Interviewer: The target is the ribosomal-protein-serine acetyltransferase from Agreia, possibly just one domain of it: MTFRIDSSFLPVDLGGGASLVLRDLDTVDEMLALTERNLGRLRKWEHWAHAEQTREALAAYTTWLVSQYSLGYAVPAAIRLDDQLVGAVTARTDSYSLVTELGFWIDGAFEGRGLVGRASAALVHRLQNAGAPRIEIKTSVQNDRSRRVAERLGFVHEGTLRSALQVGDTRHDLAVYSWVPLTDQ

The starting design is a 65-residue minibinder: MRKLELYFKVKDSETAKKLAIEILLILLQANYDGDAKIYFESEDGEAVAKLNSKGFHFFRYPKKR

The predicted pose of the binder on its target:
């Protein structure tokens, strides 16, 4: 009656020179640089991009994520293409409810190549095969790219939470997408 | 429901950031897997540290002169 992530979730070969790799202390400097050059785009949709970006905070968080991965409650992945990091895909499971939330973003120079979709699908398929009872994607209703990713993954749009997402000094309506396993009658 | 909310009065926002990171490391050691929001009040303004599905992030709201 339990669902847990294990070490076989990463790495994942995505083909075409692309893969999902574990974020860890060796990736911190590259991930920080990637984040910093994408802040303008990220600030449109992500409140966290309005926060101070420091190596110290990212390293502490990365250490926490790796611990959660070893405990079975997170998959902290980066998208690697041709030996460089170009994006992030993270799954985080609440250990009480066993609901998993998926988050993703990609470097602007690499948008439109289907990389986020392939990376998200690979991670979702592993979560489904591991017995995840519910996977969620939550994003601004205005974020068409993220909504299309959820739709192509076959997630169901369950509703919109009015004014539920803070982004900087503004608020967005939040689209909620989910996947649940089919039930036998 | 795994939410932790804390409130501190501290000297300044740099002290707030250091304390927020130390609290995150304690949560790591305790295998905490929930969300956290830590409010800081100081002489140079307010700050908030957040731990959630989007990461661990520190926001400063300095006082205006």
């Amino acid at each position: 009656m339990t669902f847990r992530i294990d070490s076989s979730f990463l790495p994942v070969d995505l083909g075409g020179g692309a893969s999902l790799v574990l974020r860890d202390l060796d990736t911190v400097d590259e991930m920080l640089a990637l984040t910093e050059r994408n802040l303008g785009r990220l600030r449109k949709w992500e409140h966290w991009a309005h926060a101070e970006q420091t190596r110290e905070a990212l390293a502490a968080y990365t250490t926490w994520l790796v611990s959660q991965y070893s405990l079975g409650y997170a998959v902290p992945a980066a998208i690697r293409l041709d030996d460089q990091l170009v994006g992030a895909v993270t799954a985080r499971t609440d250990s009480y409810s066993l609901v998993t939330e998926l988050g993703f973003w990609i470097d602007g120079a690499f948008e439109g190549r289907g990389l986020v979709g392939r990376a998200s699908a690979a991670l979702v398929h592993r979560l489904q095969n591991a017995g995840a009872p519910r996977i969620e994607i939550k994003t601004s209703v205005q974020n068409d790219r993220s909504r299309r990713v959820a739709e192509r993954l076959g997630f169901v749009h369950e509703g919109t939470l009015r004014s539920a997402l803070q982004v900087g000094d503004t608020r967005h309506d939040l689209a909620v997408y989910s996947w649940v396993p089919l039930t036998d009658q | 429901m795994r939410k932790l909310e804390l409130y501190f009065k501290v000297k300044d926002s740099e002290t707030a950031k250091k304390l927020a990171i130390e609290i995150l490391l304690i949560l790591l050691q305790a295998n905490y897997d929930g969300d956290a929001k830590i409010y800081f009040e100081s002489e140079d303004g307010e700050a908030v540290a957040k731990l959630n599905s989007k990461g661990f992030h520190f926001f400063r709201y300095p006082k205006k002169r």

Where do they meet?

Designer: The binder's first helix lies against a target helix bearing A60, Y61 and W64. Its fourth strand reaches target H47 and W48, and its loops approach target R92 and S95. All structures and outcomes here are computed, not measured.

Interviewer: Each round is compared with the best binder so far, the reference. Is D35E with K54F better, worse or a tie?

Designer: Worse, by prediction. Binder D35 and K54 form salt bridges with target R92 and E46, respectively. Glutamate lengthens one side chain and phenylalanine removes the other's charge, but the variant has no reliable placement, and neither swap can be singled out.

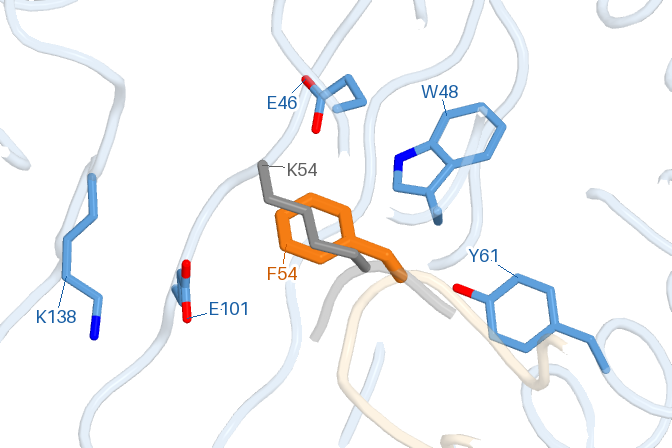
Binder K54F near target E46, W48 and Y61, with the old side chain gray, the new one orange and target residues blue. Throughout, dashed lines are the polar contacts of just the one model drawn; some don't hold up in repeat predictions, and the text doesn't count them.

Interviewer: What is the expected outcome of L28I?

Designer: Probably unchanged binding. This helix position keeps its packing against target W64 and trades target S67 for T63. Reshaping a side chain of the same size seems to offer little.

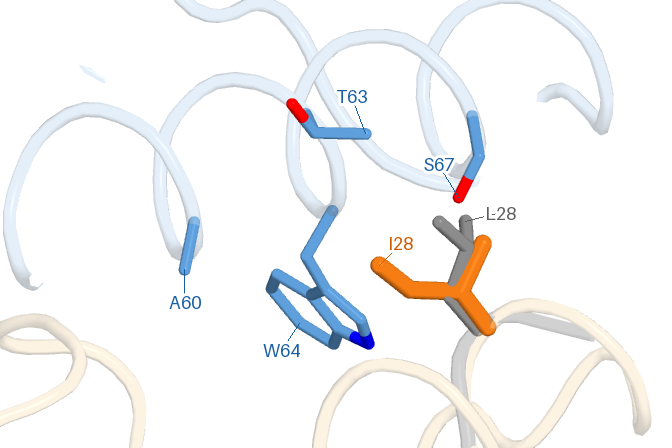
Binder L28I beside target T63, W64 and S67.

Interviewer: Should I expect F59W to boost binding?

Designer: No, expect a decline. Binder F59, on the fourth strand, rests against target H47, H50 and A51. Tryptophan may be too large there, though the variant's pose is uncertain.

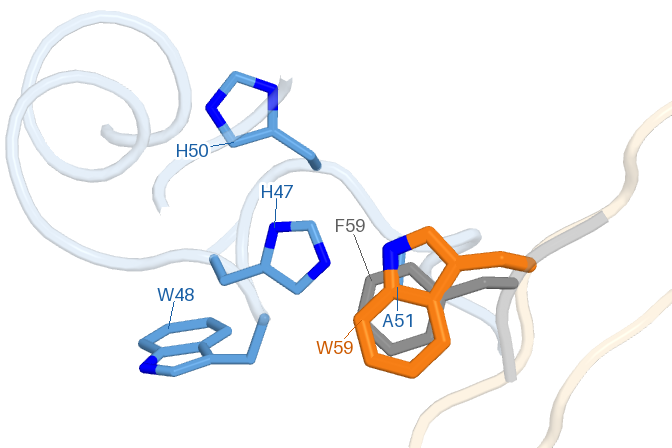
Binder F59W beside target H47, H50 and A51.

Interviewer: How would you rate F56I?

Designer: Worse, as modelled. Binder F56, on the same strand, packs against target Y61. Isoleucine yields no dependable pose, so I can only infer that a flat ring suits that tyrosine better.

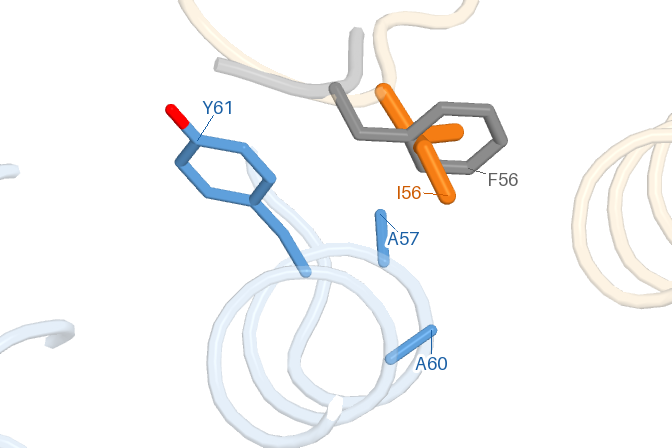
Binder F56I near target A57, A60 and Y61.

Interviewer: What is expected of N52H?

Designer: Probably diminished binding. Binder N52, on the third strand, hydrogen-bonds to target R92 through its backbone. Histidine could in principle do likewise, but its pose is unresolved, and the contacts don't explain the decline.

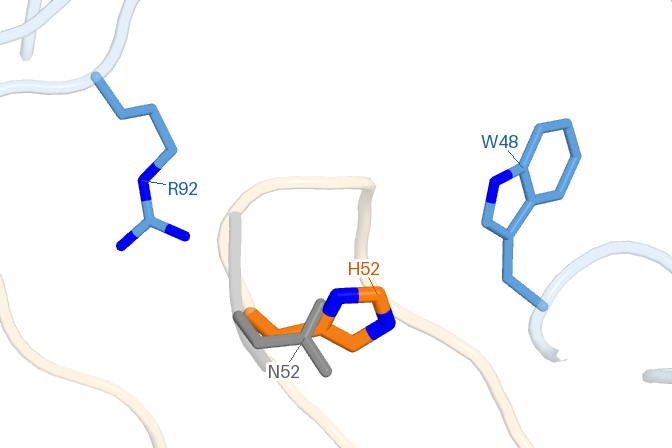
Binder N52H near target W48 and R92.

Interviewer: Should L28A boost binding?

Designer: Yes, a large boost is predicted, making this the reference. Alanine touches target T63 and W64, where leucine met W64 and S67. Binder I21, L24 and L25 also gain packing on target A57, Y61 and A60, respectively. Isoleucine made the same local trade without benefit, so smallness probably lets the whole helix settle closer.

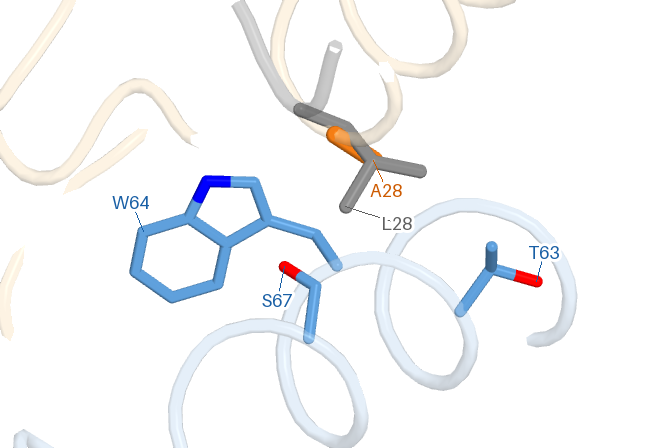
Binder L28A beside target T63, W64 and S67.

Interviewer: Better, worse or a tie for D33N?

Designer: Better, by prediction, and it is carried forward. In this loop, aspartate already hydrogen-bonds to target S95 and, through its backbone, to target R92. Asparagine keeps those, and its additions include hydrogen bonds to target Q68 and the T93 backbone, plus packing on target Y73. An amide can donate hydrogen bonds as well as accept them, which may explain the fit.

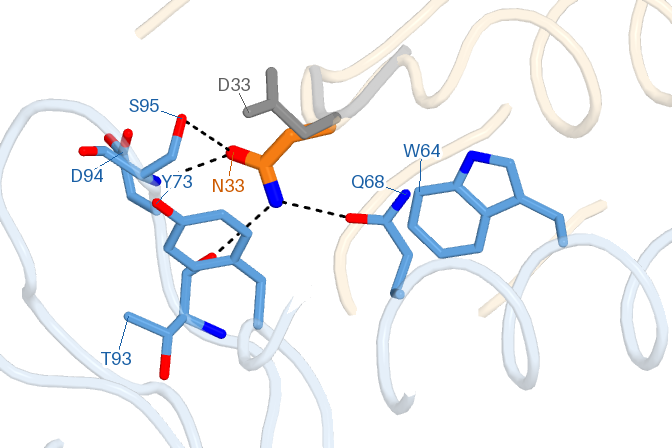
Binder D33N among target Q68, Y73, T93 and S95.

Interviewer: What is the likely result of R60F?

Designer: Binding is expected to stay about the same, so the reference stands. This fourth-strand position loses its salt bridge to target E52, and phenylalanine finds no lasting partner. The bridge appears dispensable.

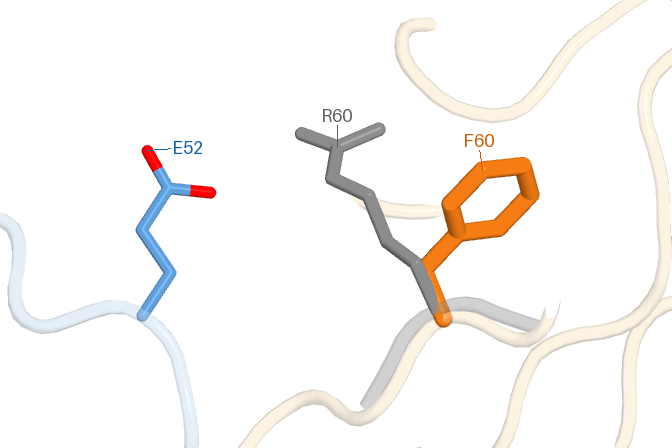
Binder R60F near target E52.

Interviewer: Should I expect a boost from N31G with H57F?

Designer: Yes, a boost is predicted, and both swaps join the reference. Binder loop residue N31 packs on target L71, while glycine only grazes L71 and Q68. On the binder's fourth strand, F57 keeps histidine's contact with target W48 but drops target A51, and binder F59 regains target H50. A more hydrophobic ring may suit the tryptophan, but the credit can't be divided.

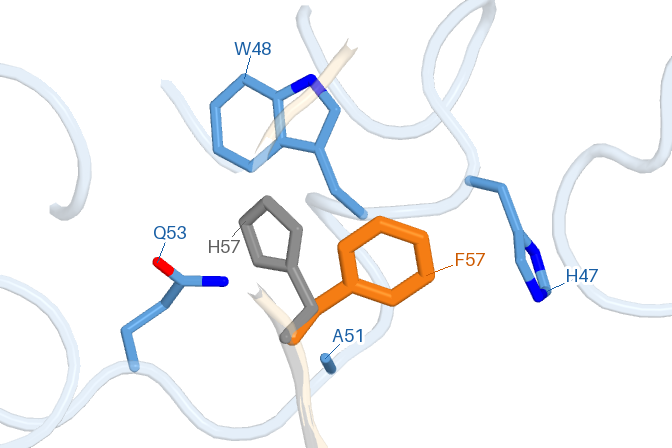
Binder H57F beside target H47, W48 and A51.

Interviewer: How does N33R with G34F compare?

Designer: Far worse, as modelled, with no trustworthy placement. Binder N33 supports the hydrogen bonds around target Q68 and S95, and the backbone of binder G34 bonds to target R92. Two bulky residues may distort this loop, though either could be responsible.

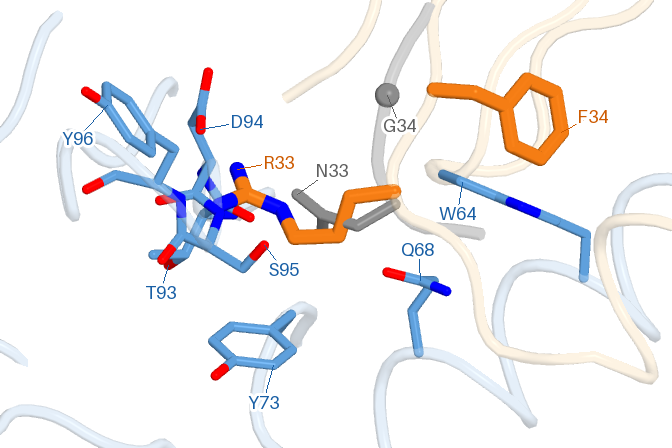
Binder N33R and G34F, laid onto the earlier design's pose, near target Q68, Y73 and S95.

Interviewer: What is the expected outcome of G55A with R60F?

Designer: Probably improved binding, and both are kept. Binder G55, on the fourth strand, only brushes target Y61. Alanine makes a backbone hydrogen bond to it and packs against target W48, while R60F again gives up its salt bridge. Binder K54 gains a backbone bond to target Y61, and binder M1 and F57 gain packing on target R92 and H47, respectively. Since R60F alone tied on an earlier reference, alanine is the likelier cause.

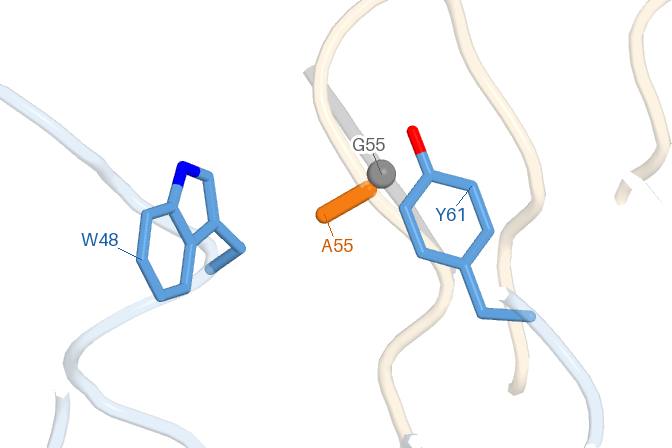
Binder G55A beside target W48 and Y61.

Interviewer: Would L27H with N33H boost binding?

Designer: No, expect a steep decline. Binder L27, on the helix, skims target W64, and histidine there has no steady contact. Binder H33 retains contacts with target Y73, R92 and S95, but loses the bonds to target Q68 and the T93 and S95 backbones. That loss is a plausible cause, though it isn't isolated.

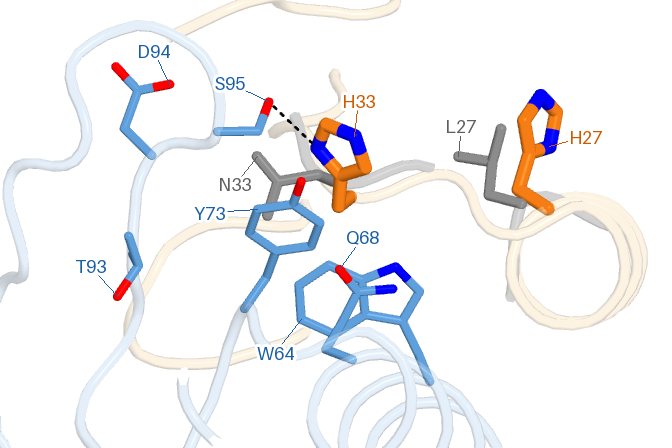
Binder N33H and L27H with target W64, Q68, Y73 and S95.

Interviewer: And your verdict on I21F?

Designer: Far worse, by prediction. Both side chains pack on target E56 and A57, yet binder L24, one helical turn away, loses target Y61. The larger ring may prop the helix away from the surface.

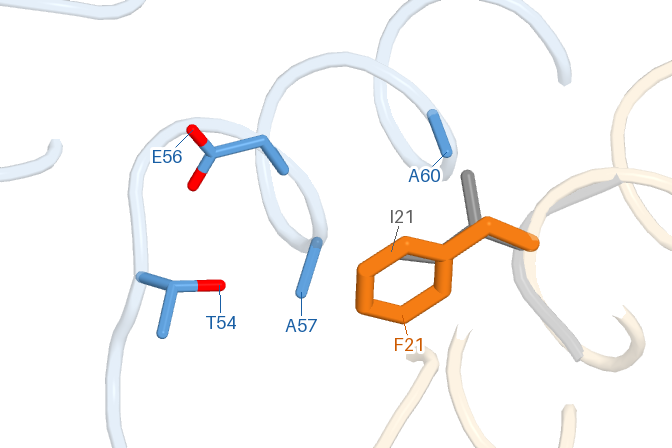
Binder I21F near target E56, A57 and A60.

Interviewer: What should I expect from L24R with F57A?

Designer: Probably much weaker binding, and the model finds no convincing pose. Binder L24 nestles against target A60, Y61 and W64, while binder F57 covers target H47 and W48. Burying a charge at one patch or removing a ring at the other could each be costly.

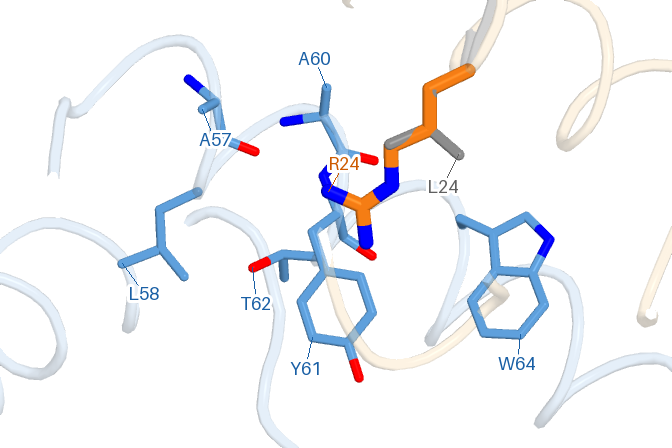
Binder L24R, laid onto the earlier design's pose, near target A60, Y61 and W64.

Interviewer: Is a boost likely from N33D with A55G?

Designer: No, expect a large decline. Binder position 33 loses its bonds to target Q68 and the T93 and S95 backbones. Position 55 loses its packing on target W48 and bond to target Y61, and the contacts that binder M1, K54 and F57 gained alongside alanine vanish. This supports the earlier readings without separating the two swaps.

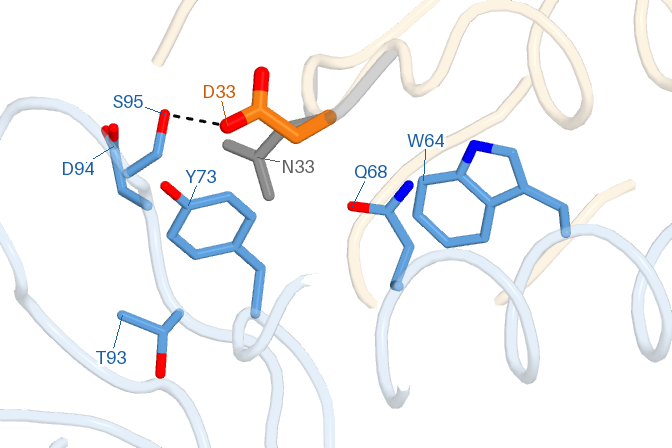
Binder N33D among target Q68, Y73, T93 and S95.

Interviewer: Is I21A with A28V better, worse or a tie?

Designer: Worse, as computed. Binder A21 no longer reaches target E56 and A57, while binder V28 still touches target T63 and W64. Binder L24 loses target Y61, and binder L25 loses target A60 and T63. New contacts from binder S53, K54 and F57 apparently don't compensate. Either swap might unseat the helix.

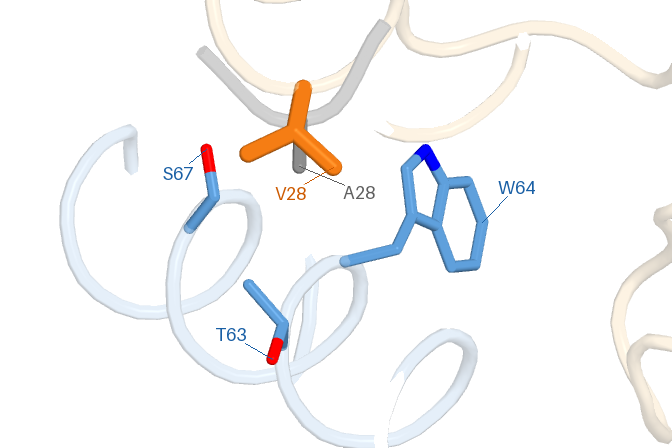
Binder A28V beside target T63, W64 and S67.

Interviewer: Which design comes out best overall?

Designer: The one carrying L28A, N31G, D33N, G55A, H57F and R60F. Its modelled interface is confident, and it is predicted to be far better than the start: MRKLELYFKVKDSETAKKLAIEILLILAQAGYNGDAKIYFESEDGEAVAKLNSKAFFFFFYPKKR

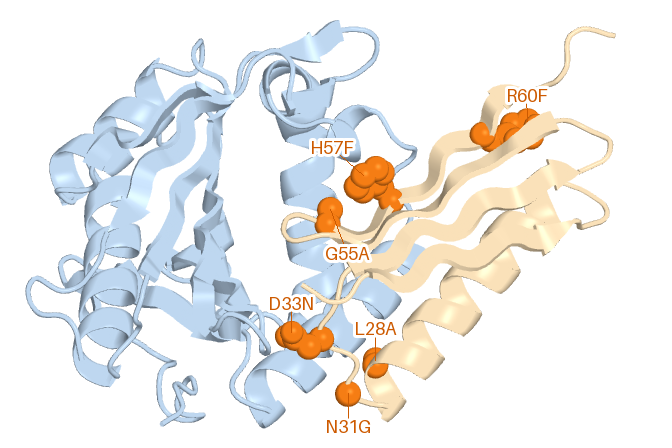
The whole final complex, with the target pale blue, the binder pale orange and side chains that differ from the start as orange spheres.

Interviewer: So what does this target want from a binder?

Designer: The predictions favor a helix fitted closely against the target's A57 to W64 stretch, with medium aliphatic side chains at binder positions 21, 24 and 25 and a small alanine at 28. In the following loop, they favor asparagine at 33, hydrogen-bonding to target Q68, T93 and S95. On the fourth strand, they favor alanine at 55 and phenylalanines at 56, 59 and possibly 57, against target H47, W48 and Y61. A salt bridge from binder position 60 looks optional.

They argue against extra bulk at binder positions 21, 28 and 59, and against histidine at 52. More tentatively, since those swaps came in pairs, they discourage a charge at 24, large residues at 33 and 34, and disturbing the salt bridges from binder D35 and K54.